User: A tryptophan sits in a loop near the C-terminus of the divalent-cation tolerance protein CutA from Thermoplasmata, and a nanobody is modelled against it.

The target is: MGHIIVLCTGSEGEATRIAKTLVEEHFVACANVIDAESFFWWNGHVQEEKEKLLIMKTREDVWDNLRDRIKELHSYELPEIIAVPVKYGLEDYLRWIEDMVGEKWKS

The starting nanobody is: QVQLVESGGALVQPGGSLRLSCAASGFTVSDAYSRWYRQAPGKEREWVAGMLKNDGSTSYEDSVKGRFTISRDDARNTVYLQMNSLKPEDTAVYYCNVLDGSTYWGQGTQVTVSS

In silico complex, binder last:
Amino acid sequence: MGHIIVLCTGSEGEATRIAKTLVEEHFVACANVIDAESFFWWNGHVQEEKEKLLIMKTREDVWDNLRDRIKELHSYELPEIIAVPVKYGLEDYLRWIEDMVGEKWKS
Amino acid sequence: QVQLVESGGALVQPGGSLRLSCAASGFTVSDAYSRWYRQAPGKEREWVAGMLKNDGSTSYEDSVKGRFTISRDDARNTVYLQMNSLKPEDTAVYYCNVLDGSTYWGQGTQVTVSS
């Protein structure tokens, strides 16, 4: 069972709403919301934005569903949604992630 | 043209059971994230249950976990919500919903649990 950390940025109210929704709907086991100052090129200029960064933990095999759900919830035309694999984790914590993220359906 | 048609809503006494059906056309249900929402009078629509498109993992809102079961029948292209041990607070219009690149809603079916 693979695990991923998913990163997503948003405005303060939006980030909180997305984090809560994804945990309540069991897409992710945990969502941390932290302050961020973002610097990026836009229309030929470096922009500076204060926003929030969501750091989420889930199973790798829900990535397609999670990406689509975040896009559905997010107001940005091009939201930042990227994932990195968890190479190592405390075994009990990784099991907890699996337990919090949906039960597999038996056909 | 994607269509979702719910059925099975009824008036039922507390403790009773119902099975809601959501017949889908225009797409294959196993290729979409399927959801049930409900909306009680004067309240916002709330998520009840979901079934993922990958291995079909299911998840439930806390107040219905253990009482409600989402399932699907791929041969009939239909999603179900089995509702057991119904309570008056389960009274709502229940909506079938799918996410398959875009979001599609059914028309809703009324469930009333009267004590």

With each chain numbered sequentially, not by an antibody scheme, how do the two meet?

Model: The binder's CDR2 lies across that tryptophan, W105, along with the target's F27 and V62. CDR1 and CDR3 reach a helix bearing D68, R69 and E72. These structures and all the binding effects are plausible computed predictions, with nothing measured. Every substitution is in the binder, and each candidate is compared with the reference, the best design so far.

User: Can I order K53Y, G56F and S59V without worrying about losing binding?

Model: No, predicted binding drops sharply, and no reliable pose emerges. The binder's K53 forms a salt bridge with the target's D68, and S59 hydrogen-bonds to the backbone of the target's E25. Tyrosine lacks the charge and valine the hydroxyl, while phenylalanine adds bulk near the target's W105. Any of these could be responsible.

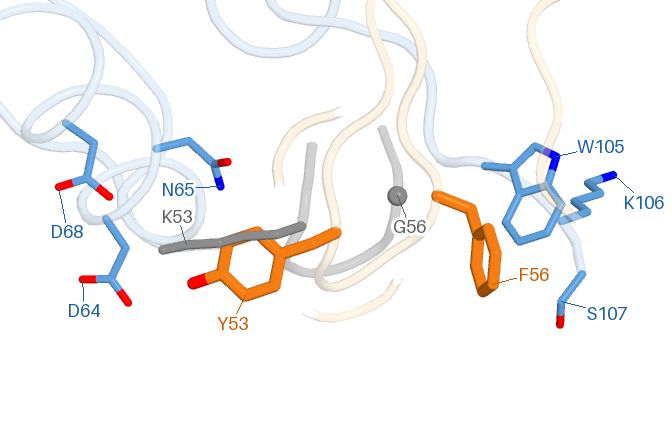
K53Y and G56F overlaid on the reference pose near D68 and W105, with old side chains gray, new ones orange and target residues blue. Only one of the repeated predictions is pictured each time, with dashes for its possible hydrogen bonds; the text follows the consensus of the predictions, so the two can differ.

User: Say we engineer in D55T and S57M. Gain, loss, or no real change?

Model: A predicted gain. In CDR2, D55 gives up salt bridges to the target's R59 and K104 but also escapes the like-charged D61; threonine makes no lasting contact. Position 57 trades a hydrogen bond to R59 for a graze against W105. Relieved repulsion may help, though the contacts explain little. This candidate becomes the reference.

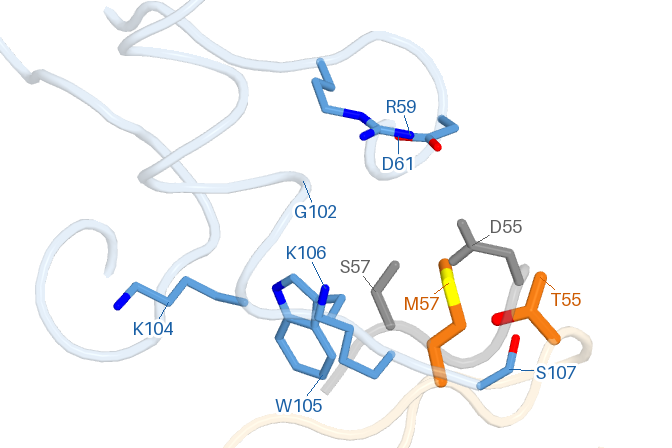
D55T and S57M near the target's R59, D61, K104 and W105.

User: Will the target be bound less tightly after Y33R, R35L and T58I?

Model: Yes, far less tightly in the prediction, which finds no convincing arrangement. In CDR1, Y33 rests against the target's F27 and R35 pairs with its E72, so an aromatic contact and a salt bridge probably go together. The binder's T58 only brushes W105 here.

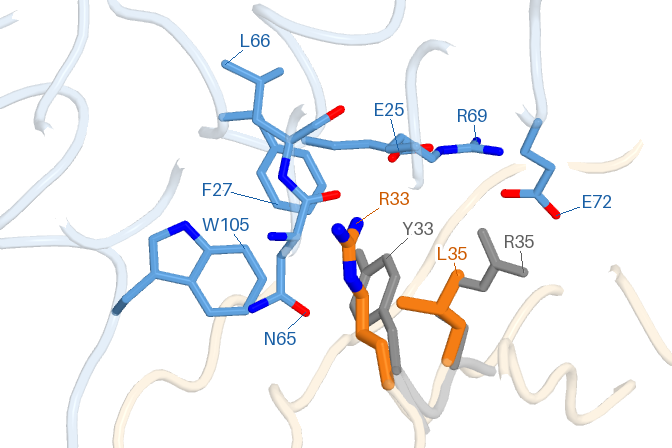
Y33R and R35L overlaid on the reference pose near F27, R69 and E72.

User: Is the candidate with R35H, L99I and T103W an upgrade or a downgrade?

Model: A large predicted downgrade, without a dependable pose. All three original residues touch the target's E72: R35 by a salt bridge, and CDR3's L99 and T103 by packing and a hydrogen bond respectively. Histidine is shorter and mostly neutral, and tryptophan is bulky, so that cluster may come apart.

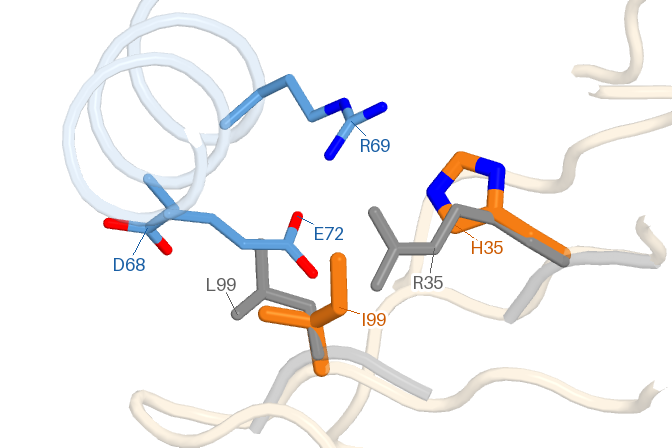
L99I and R35H overlaid on the reference pose near D68, R69 and E72.

User: Does combining G50V, L52N and S59D raise, lower or preserve binding?

Model: It lowers predicted binding steeply, leaving the placement uncertain. L52 lies against the target's F27 and N65, S59 meets its H26, and G50 has no regular partner. Asparagine may be too polar for the F27 ring, and aspartate would bring negative charge near the target's E25.

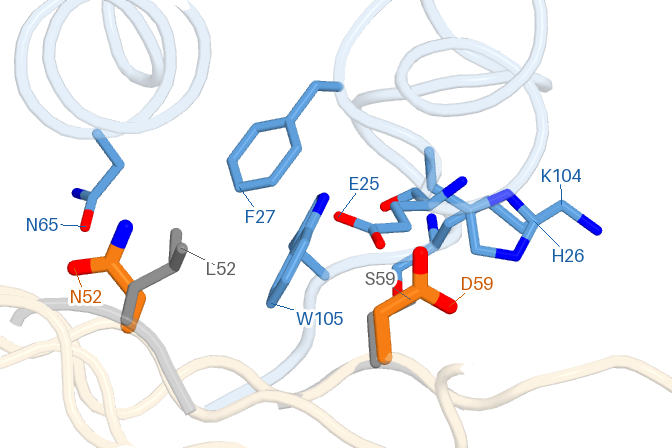
L52N and S59D overlaid on the reference pose near E25, H26 and F27.

User: Give a verdict on S59H with N97F: tighter, looser or the same?

Model: Much looser, by prediction, with no trustworthy complex. Histidine may crowd the spot where S59 meets the target's H26. N97 has no persistent target contact, but phenylalanine there could disturb the base of CDR3.

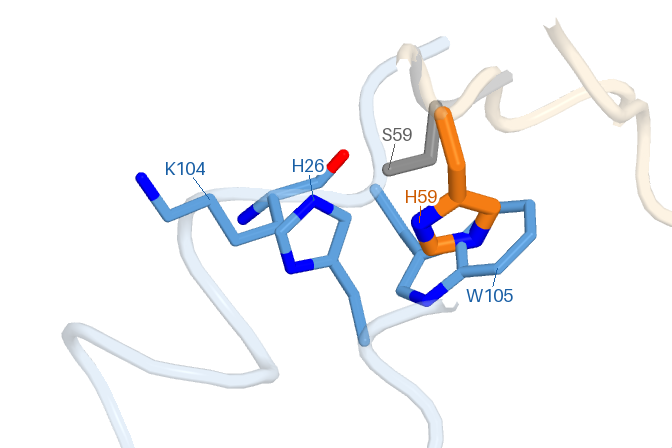
S59H overlaid on the reference pose near H26, K104 and W105.

User: Is it safe for binding to order K53R with M57S?

Model: No, binding is expected to fall heavily, and the pose is unresolved. K53 lies along the target's D64 and N65 and pairs with D68. Arginine keeps the charge, but its broader tip may fit poorly beside the target's R67. Serine also removes methionine's light touch on W105, so the cause is ambiguous.

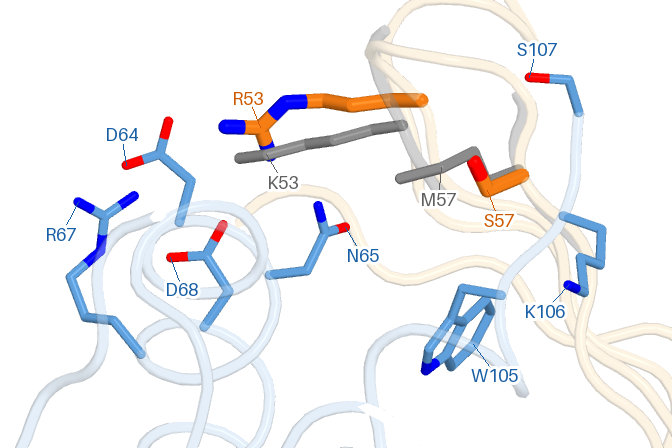
K53R and M57S overlaid on the reference pose near R67, D68 and W105.

User: Suppose we introduce G50K, T58I and N97P. Gain, loss or no change?

Model: A large predicted loss, with no credible docking. These positions hardly engage the target, beyond T58 grazing W105, so lost contacts don't explain it. A long lysine replacing glycine, or a proline constraining the backbone, might distort the nanobody itself.

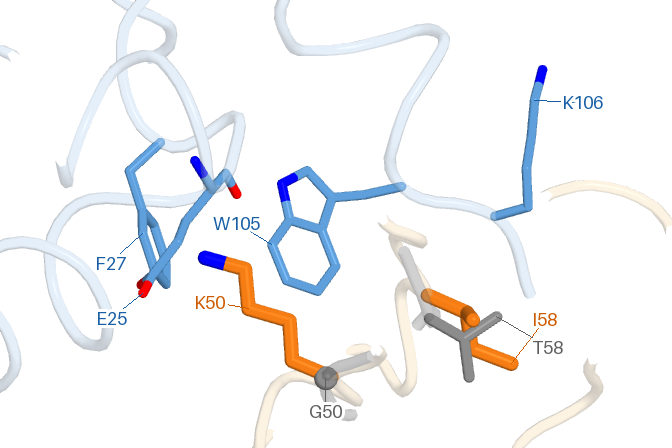
G50K and T58I overlaid on the reference pose near E25, F27 and W105.

User: Is the target held less tightly after L52F?

Model: No, more tightly, according to the prediction. Leucine touches the target's F27 and N65; phenylalanine keeps both and reaches V62. Elsewhere, the binder's L99 picks up R69, while K53 stops packing against N65. The larger ring probably fills this partly hydrophobic patch better. L52F joins the reference.

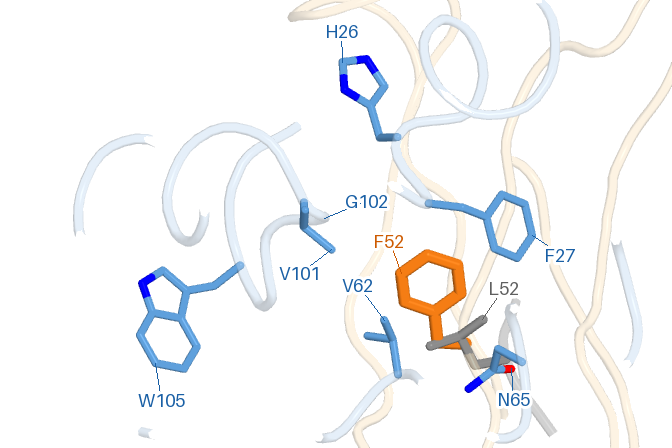
L52F among the target's F27, V62 and N65.

User: Is Y33S an upgrade or a downgrade?

Model: A severe predicted downgrade, with no settled pose. Serine is too short to replace tyrosine's contact with the target's F27. Since this substitution comes alone, it suggests that the ring at 33 is an important support.

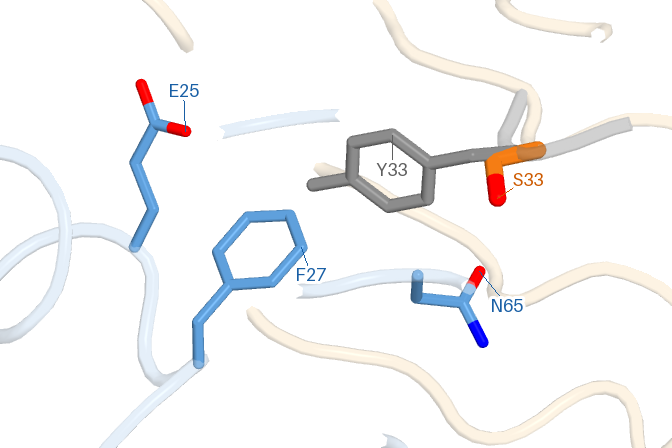
Y33S overlaid on the reference pose near E25, F27 and N65.

User: Would N54Y with T58G raise, lower or preserve binding?

Model: Lower it greatly, in a prediction that cannot place the binder reliably. N54 hydrogen-bonds to the target's D64, and T58 now hydrogen-bonds to the backbone of its E103. Tyrosine may overshoot D64, while glycine could loosen that stretch of CDR2.

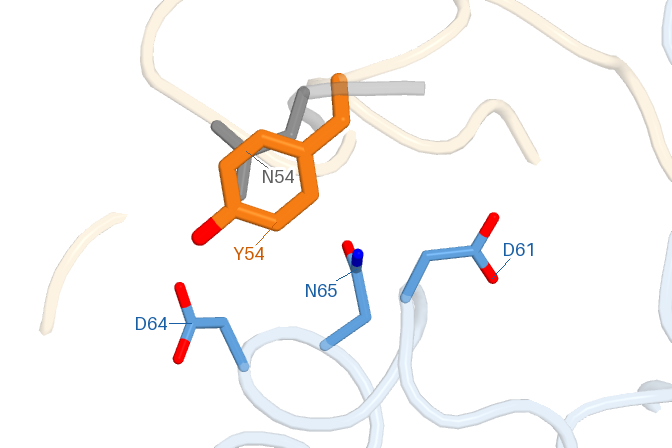
N54Y overlaid on the reference pose near D61, D64 and N65.

User: What about F52L with T103Y: tighter, looser or the same?

Model: Far looser, as modelled, and no clear pose remains. Leucine presumably surrenders the ring's reach to the target's V62, and tyrosine replaces a small hydrogen-bond partner of E72. Earlier references dock with L52, which casts suspicion on the bulk at 103.

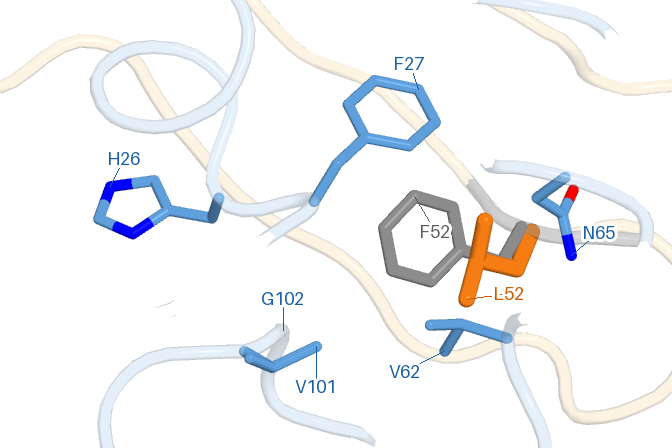
F52L overlaid on the reference pose near F27, V62 and N65.

User: Can I order N54Y, T58G and S102G without losing binding?

Model: No, predicted binding falls a long way, with no believable pose. The hydrogen bonds to the target's D64 and E103 are again at stake. The binder's S102 has no stable target partner, and glycine there does not rescue the other two substitutions.

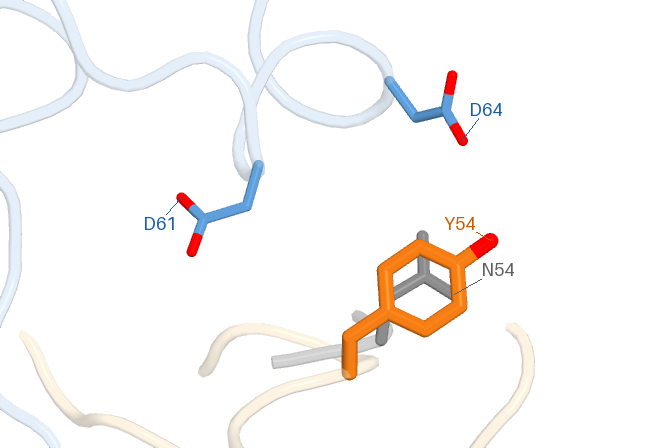
N54Y overlaid on the reference pose near D61 and D64.

User: Say we build in N54S and L99K. Gain, loss or no change?

Model: A heavy predicted loss, with the binder's position undetermined. Serine may fall short of the target's D64. L99 nestles against D68, R69 and E72; lysine might seem to suit the two acids, but it changes the packing shape and brings positive charge near R69.

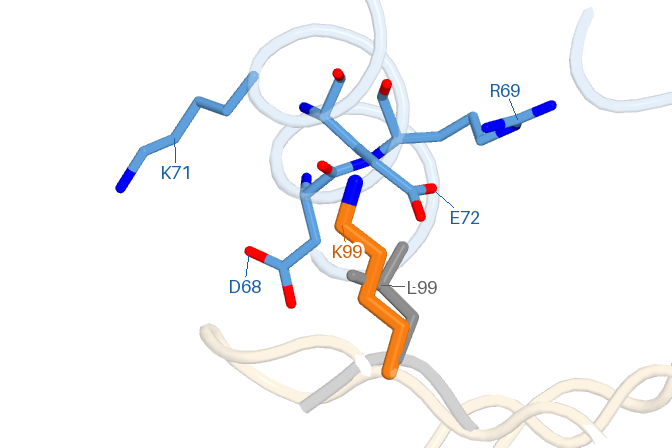
L99K overlaid on the reference pose near D68, R69 and E72.

User: Will binding be less tight after S34T, F52L and M57S?

Model: Yes, less tight in the prediction, and the pose shifts. Position 52 loses the target's V62 and picks up W105. M57, by now lying against R59, G102 and E103, becomes a serine touching only W105. Position 34 stays out of contact. New contacts, including a hydrogen bond from the binder's Y37 to R69, apparently fail to offset the lost packing and lost hydrogen bonds to the E103 and E25 backbones.

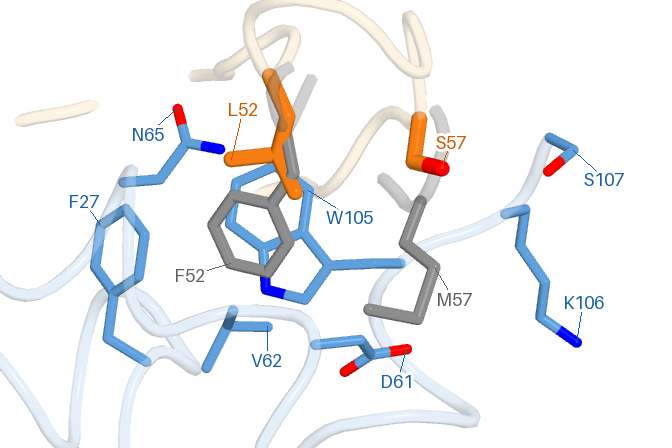
F52L and M57S near the target's F27, V62 and W105.

User: Does R35Y count as an upgrade or a downgrade?

Model: A major predicted downgrade, with no secure pose. Tyrosine removes a like charge near the target's R69 but cannot keep the salt bridge to E72. This lone substitution suggests that the bridge outweighs the repulsion, though the ring may also fit badly.

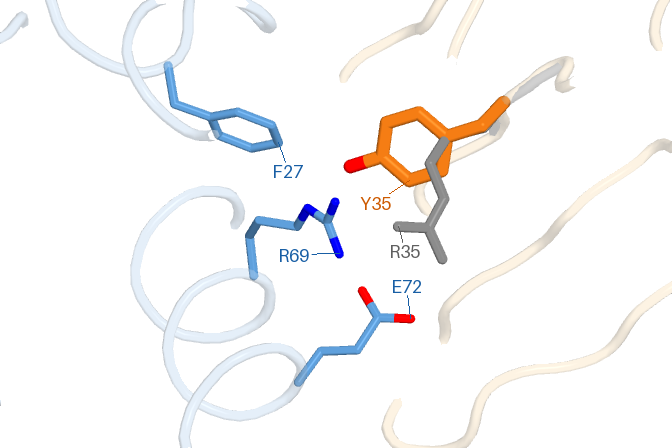
R35Y overlaid on the reference pose near F27, R69 and E72.

User: Do G56D, S102G and T103S raise, lower or preserve binding?

Model: They raise predicted binding. Where G56 has no steady partner, D56 leans on the target's K104 and forms a backbone-to-backbone hydrogen bond with W105. T55 gains a hydrogen bond to D61. Position 102 remains free, S103 gives up threonine's hydrogen bond to E72, and the binder's D100 nears the like-charged D68. Firmer CDR2 anchoring may outweigh those costs, but no substitution is isolated. All three enter the reference.

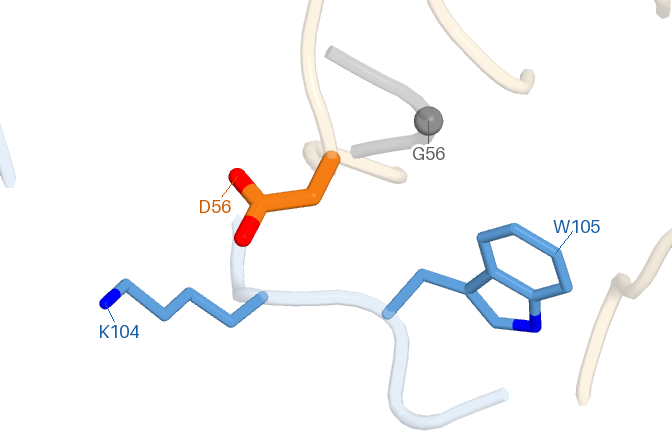
G56D beside the target's K104 and W105.

User: And the verdict on F52V: tighter, looser or the same?

Model: Much looser, the prediction says, with no well-defined complex. Valine is hydrophobic but probably too short to span the target's F27, V62 and N65. That fits phenylalanine outperforming leucine here.

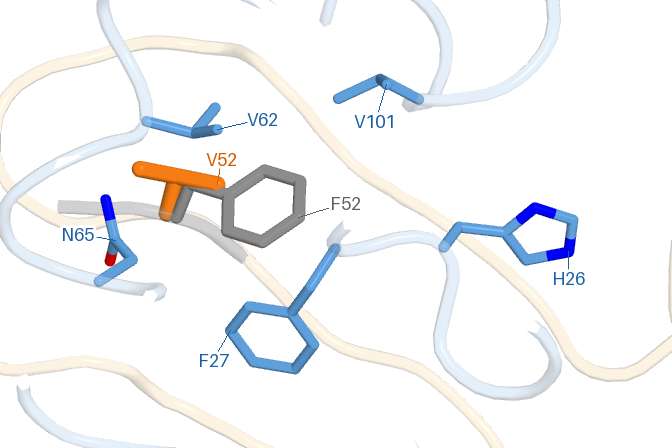
F52V overlaid on the reference pose near F27, V62 and N65.

User: Which design comes out best overall?

Model: The one carrying L52F, D55T, G56D, S57M, S102G and T103S. It is predicted to bind far better than the start, with a confidently modelled interface.

Its sequence is: QVQLVESGGALVQPGGSLRLSCAASGFTVSDAYSRWYRQAPGKEREWVAGMFKNTDMTSYEDSVKGRFTISRDDARNTVYLQMNSLKPEDTAVYYCNVLDGGSYWGQGTQVTVSS

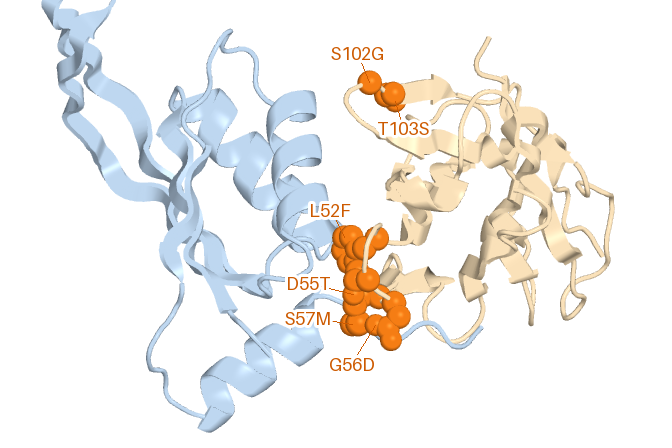
The final complex, with the target pale blue, the binder pale orange and side chains that differ from the start as orange spheres.

User: What does this target want from a binder?

Model: The predictions favor aromatic rings at binder positions 33 and 52 against the target's F27, and arginine at 35 to pair with E72. Single substitutions support those three.

The other preferences come from combined changes and are less certain. They are lysine at 53 for D68, asparagine at 54 for D64, a small serine at 59 beside E25 and H26, and leucine at 99 against the helix. Along the target's loop ending at W105, the best design uses T55, D56, M57 and T58, combining packing with backbone hydrogen bonds and a link to nearby D61.

Avoid shrinking 33 or 52 and removing the charge at 35. Be wary of bulky residues at 50, 54, 59 and 103, and of altering 97, since these appear only in candidates predicted to bind much worse.